The target is an L,D-transpeptidase from Bacillota.

Target sequence: MTEEELQPGDATSHANPGTGALETVETEPEDSEDAQPDVPSTGLDAGGFEDLWIEVDVTEQLVRIMGGDQVIKEMIASTGKQGHETPLGTFEIQNRGEWFFSEKYQQGAKYWVSFRDWGLYLFHSVVMDRDGNVIQEEAEKLGQPASHGCVRLSIEDAKWIYDNVPEKTKVVIHK

Starting nanobody (VHH), numbered sequentially along the chain: DVQLQASGGGSVQAGGSLRLSCVASQNIPSDNIMGWYRQVPGSQRERVALIYNTLAVYAGSVEGRFTISRDNAKNSIYLQMNNLKPEDSAVYYCRAPYGRIYWGQGTQVTVSS

A model of the two together, with the target as the first chain:
């Protein structure tokens, strides 16, 4: 029996995983009286710039946010444990949501971002109970393989990916 | 461009202790992962300990025996190694990001039975 880590569709869900990706984020008023526009930083800064991709190093248990060959940010991660390995290969960022809870595993997480099978394999926070409290013994495993295939991150790092990495961003997962 | 200077290795009997130090030539913010890796000839370099803000993570084989710490004022990280075992013998490298990943030159730790 193959058990996927915390599937959003498995829960008596308080969040609709599919709707998190439907937020309209563009409604910016054009306030310009010849003022310099607030353009995003050019070059190799934060997400949305050219050549953004995510590297998951299963051996080191690290996630790297990459801009071309430059490491923009590193994150301590926990990938799938023996027998439940995180899939290796090249994927793309898919849908996302703020919260889910799995009745099967009695675990939830914040800031999930799917990279395979539309909600089946995720980046997400350290796991939590139904009330959103961190399950401390699971959080203490951060930096070691511990999941059923998903990529666990600190809450802050999961939120960073949730906020900054667009859909279709390349994800490369390797040993 | 950053240079990492690792020191503190040496020879010790099993059960003994050593303290490794790594000094960076540049200030590396605490929200960047620094850490210690080790390598035995013929094997891949393996992670020993990482430090990230207030979080420290350890390889299972050293948990409870090794402690990583950081002194930001001195641009340094440390590895306190207690209850050393022969299987801890390796070259220990410190690691830090600064636009890319940099490695120190390594310091040998040898633990005899």
């Amino acid at each position: 029996m193959t058990e996927e880590e915390l599937q959003p569709g498995d829960a008596t869900s308080h969040a609709n995983p599919g709707t998190g990706a439907l937020e309209t984020v563009e409604t910016e008023p054009e306030d310009s009286e010849d003022a310099q526009p607030d353009v995003p930083s050019t070059g190799l800064d934060a997400g949305g710039f050219e050549d953004l991709w995510i590297e998951v190093d299963v051996t080191e248990q690290l996630v790297r946010i990459m801009g071309g060959d430059q490491v923009i940010k590193e994150m301590i991660a926990s990938t799938g444990k023996q027998g439940h390995e995180t899939p290796l290969g090249t994927f793309e960022i898919q849908n996302r949501g703020e919260w889910f809870f799995s009745e099967k595993y009695q675990q939830g997480a914040k800031y999930w971002v799917s990279f395979r099978d539309w909600g089946l394999y995720l980046f997400h926070s350290v796991v939590m109970d139904r009330d959103g409290n961190v399950i401390q013994e699971e959080a203490e495993k951060l930096g070691q393989p511990a999941s059923h295939g998903c990529v666990r991150l600190s809450i802050e790092d999961a939120k960073w990916i949730y906020d900054n990495v667009p859909e279709k961003t390349k994800v490369v997962i390797h040993k | 461009d950053v240079q990492l200077q690792a020191s503190g290795g040496g020879s010790v009997q099993a059960g003994g202790s050593l303290r490794l130090s790594c000094v960076a030539s540049q200030n590396i913010p605490s929200d960047n992962i620094m850490g210690w890796y080790r390598q035995v000839p013929g094997s891949q370099r393996e992670r020993v300990a990482l430090i990230y803000n207030t979080l420290a993570v350890y390889a299972g084989s050293v948990e409870g025996r090794f402690t990583i710490s950081r002194d930001n004022a001195k641009n340094s990280i440390y590895l306190q190694m207690n209850n050393l075992k022969p299987e801890d013998s390796a070259v220990y490298y410190c690691r830090a990001p600064y636009g890319r990943i940099y490695w120190g030159q390594g310091t040998q730790v040898t633990v005899s039975s």

All structures and binding outcomes here are computational predictions, not measurements.

The first variant, T54S, leaves predicted affinity essentially unchanged from the starting design, which remains the reference. Neither threonine nor serine at this CDR2 position makes a lasting contact with the target, so the lost methyl group appears to have no role at the interface.

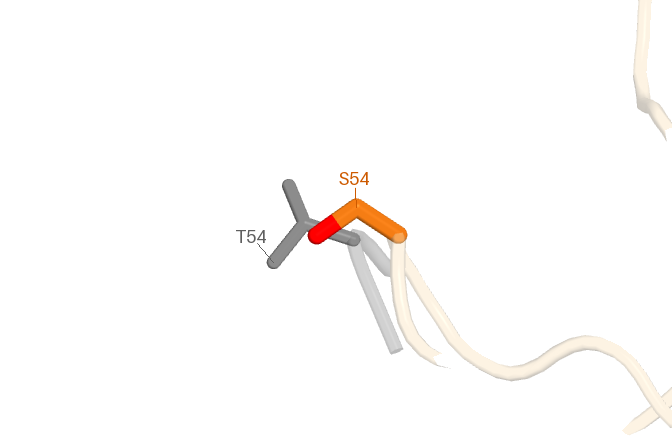
T54S, with no target residue near enough to draw; close-ups show the old side chain in gray, the new one in orange and target residues in blue. These views use one predicted model apiece and draw its polar contacts as dashes; only those that persist from model to model count as bonds in the text.

G99L is predicted to destabilize the complex greatly. In the reference, this CDR3 glycine just grazes Q70 and V71 on a target strand. The leucine variant cannot be placed reliably on the target, so the cause must be inferred: a side chain may not fit here, or the loop may need glycine's backbone freedom.

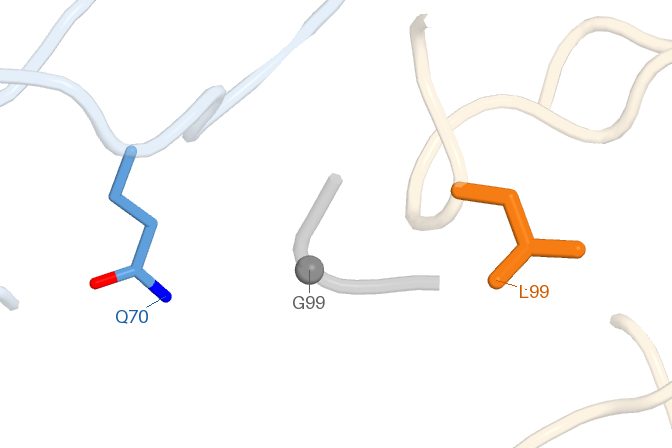
G99L overlaid on the reference pose, beside target Q70.

R95T is computed to be highly unfavorable. R95, in CDR3, forms a salt bridge with target E74, although it also lies near the positive charge of target R64. The variant has no dependable binding geometry. Threonine is short and neutral, and losing the salt bridge probably outweighs any relief from repulsion.

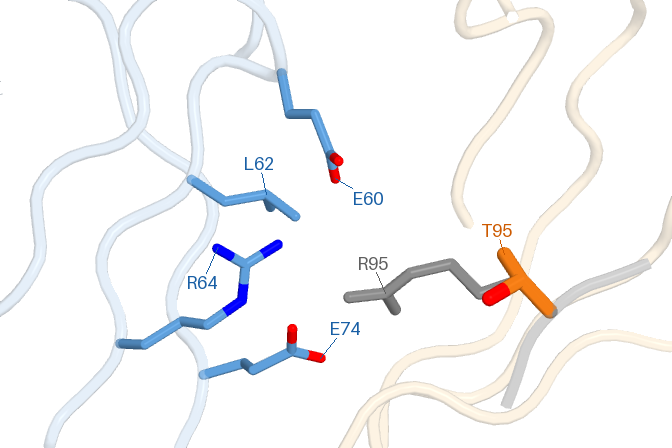
R95T superimposed on the reference pose, with target E60, L62, R64 and E74.

With L50H, predicted affinity is much lower. The CDR2 leucine makes only light contact with target L62, and the position of the mutated nanobody is uncertain. A polar, rigid ring may be a poor neighbor for that hydrophobic side chain, even where the original contact looks minor.

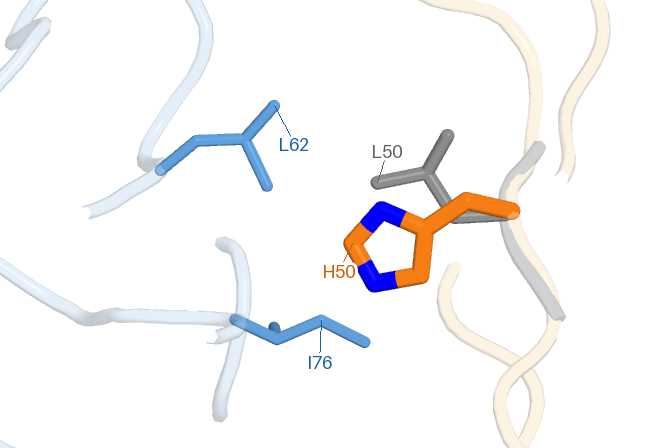
L50H laid onto the reference pose, near target L62 and I76.

The L55Q variant is predicted to bind worse. L55, also in CDR2, brushes two hydrophobic target residues, I76 and L142. The new contacts cannot be assigned with confidence, but glutamine's amide prefers water or hydrogen-bond partners, which these side chains do not offer.

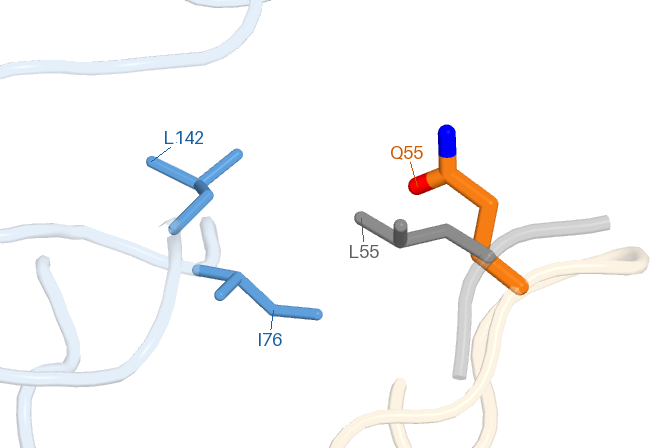
L55Q with target I76 and L142.

I33S is inferior by the score. The CDR1 isoleucine rests against E74, M75 and I76, consecutive residues of a target strand. No trustworthy arrangement emerges for the variant; serine, being small and polar, presumably cannot cover the same surface.

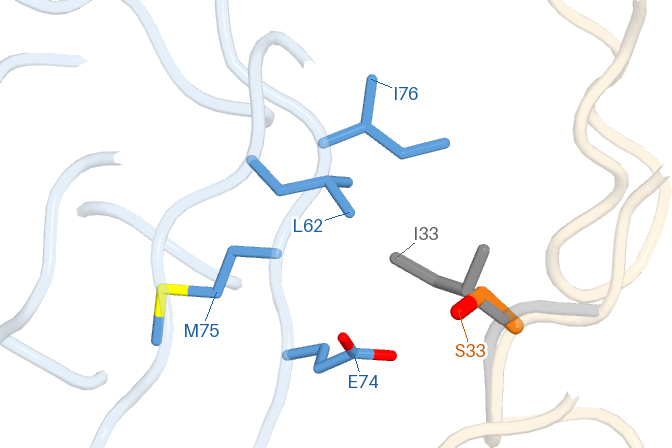
I33S overlaid on the reference pose, with target L62, E74, M75 and I76.

L50I is computed to be unfavorable. It is unclear whether the light contact with target L62 survives, because the modelled complex is unreliable. Isoleucine keeps leucine's size and hydrophobicity but branches closer to the backbone. Taken with L50H, this suggests that shape matters at position 50 and that hydrophobicity alone is not enough.

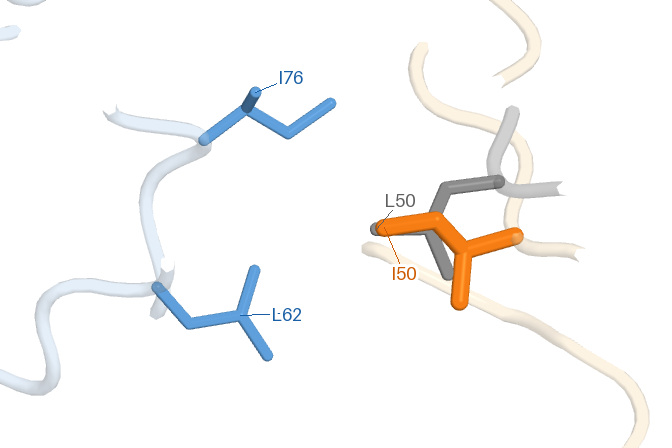
L50I beside target L62 and I76.

Predicted affinity is far lower for R95H, whose placement on the target is unresolved. Histidine is shorter than arginine and mostly uncharged at neutral pH, so it is unlikely to preserve the salt bridge to target E74. As with threonine, the result points to a need for reach, positive charge or both.

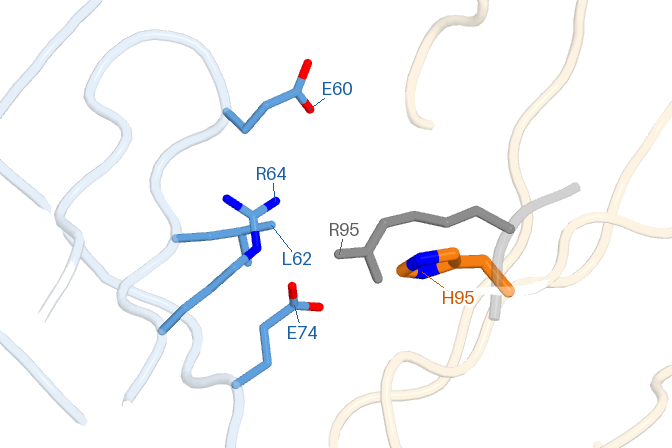
R95H among target E60, L62, R64 and E74.

I33H is predicted to destabilize the complex. Histidine offers more bulk than serine, but its flat, polar ring probably cannot reproduce isoleucine's fit against target E74, M75 and I76. The variant's structure is too uncertain to confirm this.

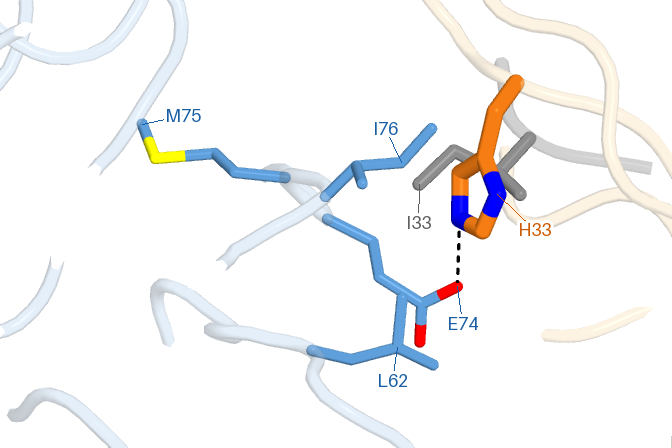
I33H with target L62, E74, M75 and I76.

The I33F variant is predicted to bind much worse, and no convincing contacts replace those of isoleucine along the target strand. Phenylalanine is hydrophobic, so polarity cannot explain all three losses at this position. A reading that fits serine, histidine and phenylalanine alike is that the site prefers an aliphatic side chain of about isoleucine's size.

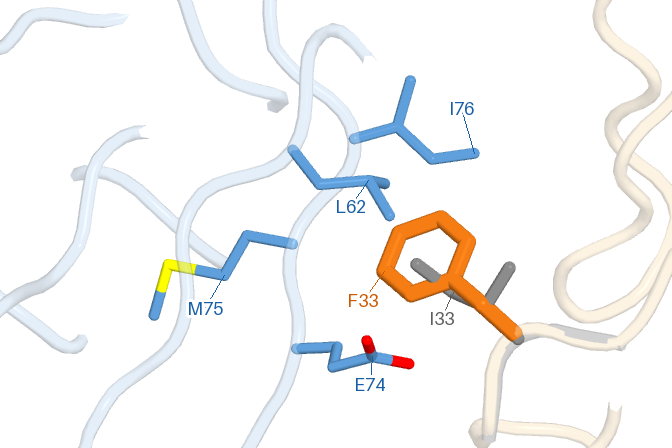
I33F superimposed on the reference pose, with target L62, E74, M75 and I76.

For G99V, predicted affinity is lower. Where glycine skims target Q70 and V71, valine yields no well-defined complex. The penalty is smaller than for leucine, but both results are consistent with a loop that needs glycine's small size or flexibility.

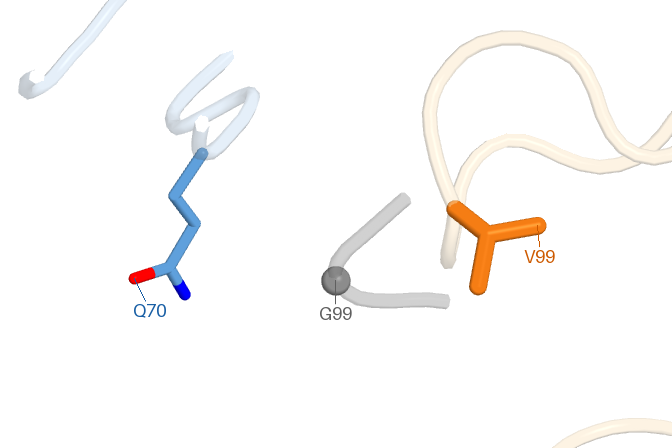
G99V laid onto the reference pose, next to target Q70.

L55D is inferior by the score, so the starting design is still the reference. Aspartate would bring a charge to the spot where leucine meets target I76 and L142, although the variant's actual contacts are in doubt. Together, glutamine and aspartate suggest that this patch prefers a nonpolar partner.

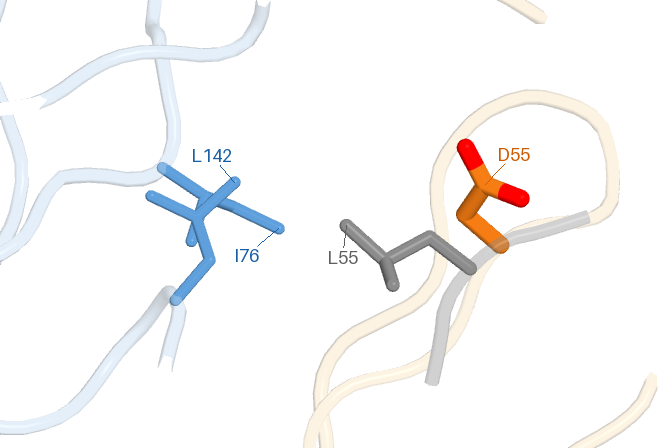
L55D near target I76 and L142.

P97V is predicted to stabilize the complex greatly, and this variant becomes the reference. The CDR3 proline makes only glancing contact with target E74, whereas valine sits snugly against both V71 and E74. The added packing is a plausible source of the gain. Removing proline's ring may also let the loop settle more closely along the target strand.

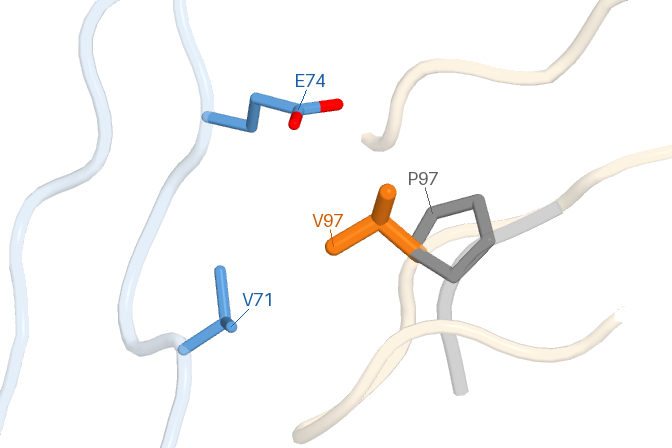
P97V with target V71 and E74.

Y52H, added to P97V, is computed to be favorable and is carried into the new reference. Before the mutation, the CDR2 tyrosine hydrogen-bonds to target K73 and D157 and leans against D157, which lies in a helix. Histidine only grazes target E74, I76 and D157, so its own contacts do not explain the improvement. Elsewhere, however, binder D31 gains a salt bridge with target K73, and binder L50 now packs against target L62. The smaller ring may free K73 and allow the nanobody to sit differently, which shows why a mutation should be judged across the whole interface.

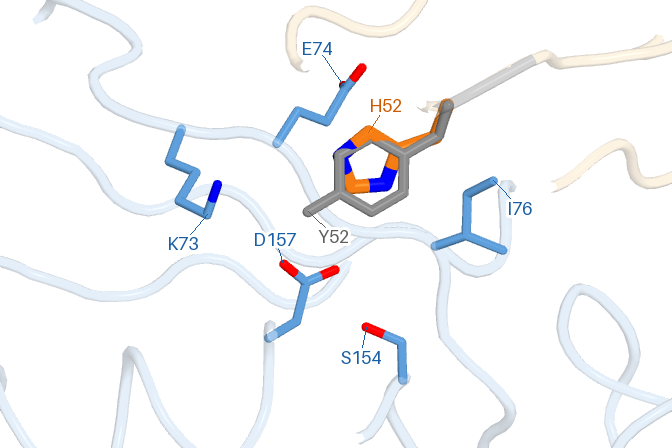
Y52H with target K73, E74, I76, S154 and D157.

Adding I101W to P97V + Y52H lowers predicted affinity, and the mutation is not kept. The CDR3 isoleucine scarcely reaches target R64, while tryptophan lies against both R64 and V71. These added contacts do not account for the loss. The large ring may strain the loop or disturb its neighbors; in any case, more contact need not mean a better predicted complex.

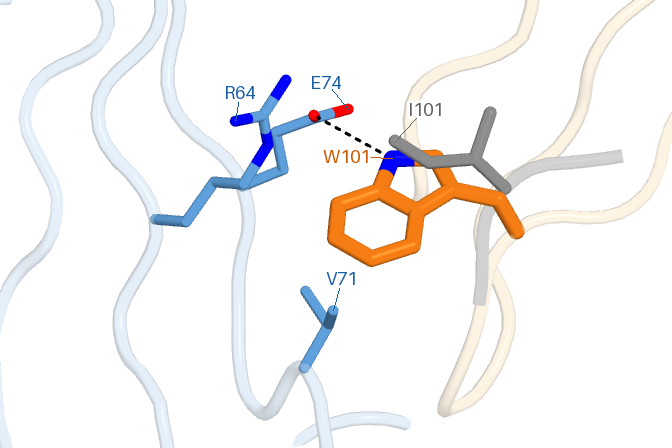
I101W beside target R64, V71 and E74.

The best design overall is P97V + Y52H. It is predicted to bind far better than the starting nanobody, and its interface is modelled with confidence.

Final sequence: DVQLQASGGGSVQAGGSLRLSCVASQNIPSDNIMGWYRQVPGSQRERVALIHNTLAVYAGSVEGRFTISRDNAKNSIYLQMNNLKPEDSAVYYCRAVYGRIYWGQGTQVTVSS

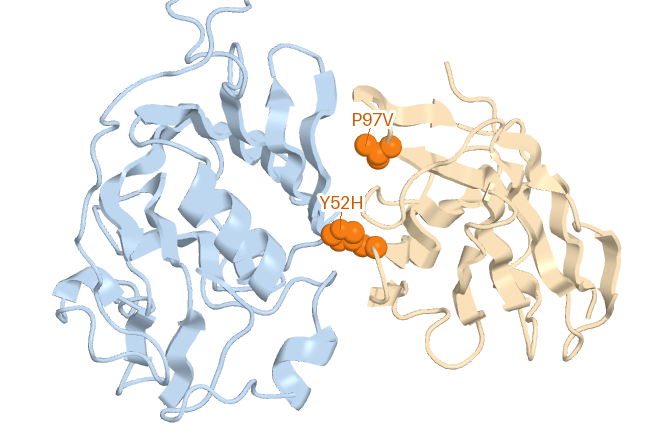
The whole final complex, with the target in pale blue, the binder in pale orange and the side chains changed by P97V + Y52H as orange spheres.

The predictions favor a binder that lays well-fitted aliphatic side chains across the target's strands. Binder I33 covers target E74, M75 and I76, V97 meets target V71 and E74, L50 rests on target L62, and L55 and V57 both lie against target I76. Valine at 97 brings the largest computed gain. Glycine is preferred at 99, where the final design makes a backbone-to-backbone hydrogen bond with target V71.

Among the polar contacts, the predictions favor arginine at 95, paired with target E74, and histidine over tyrosine at 52, accompanied by a salt bridge from binder D31 to target K73. Both bridges form despite nearby like charges, target R64 beside R95 and target E156 beside D31. In the binder's framework, Y37 hydrogen-bonds to target E60 and R47 to the backbone of target E60 and G143, although no variant tests these two residues, D31 or V57.

The changes computed to be unfavorable, and so best avoided, are polar or aromatic replacements at 33, altered shape at 50, polar or charged groups at 55, shorter neutral residues at 95, branched side chains at 99 and tryptophan's bulk at 101.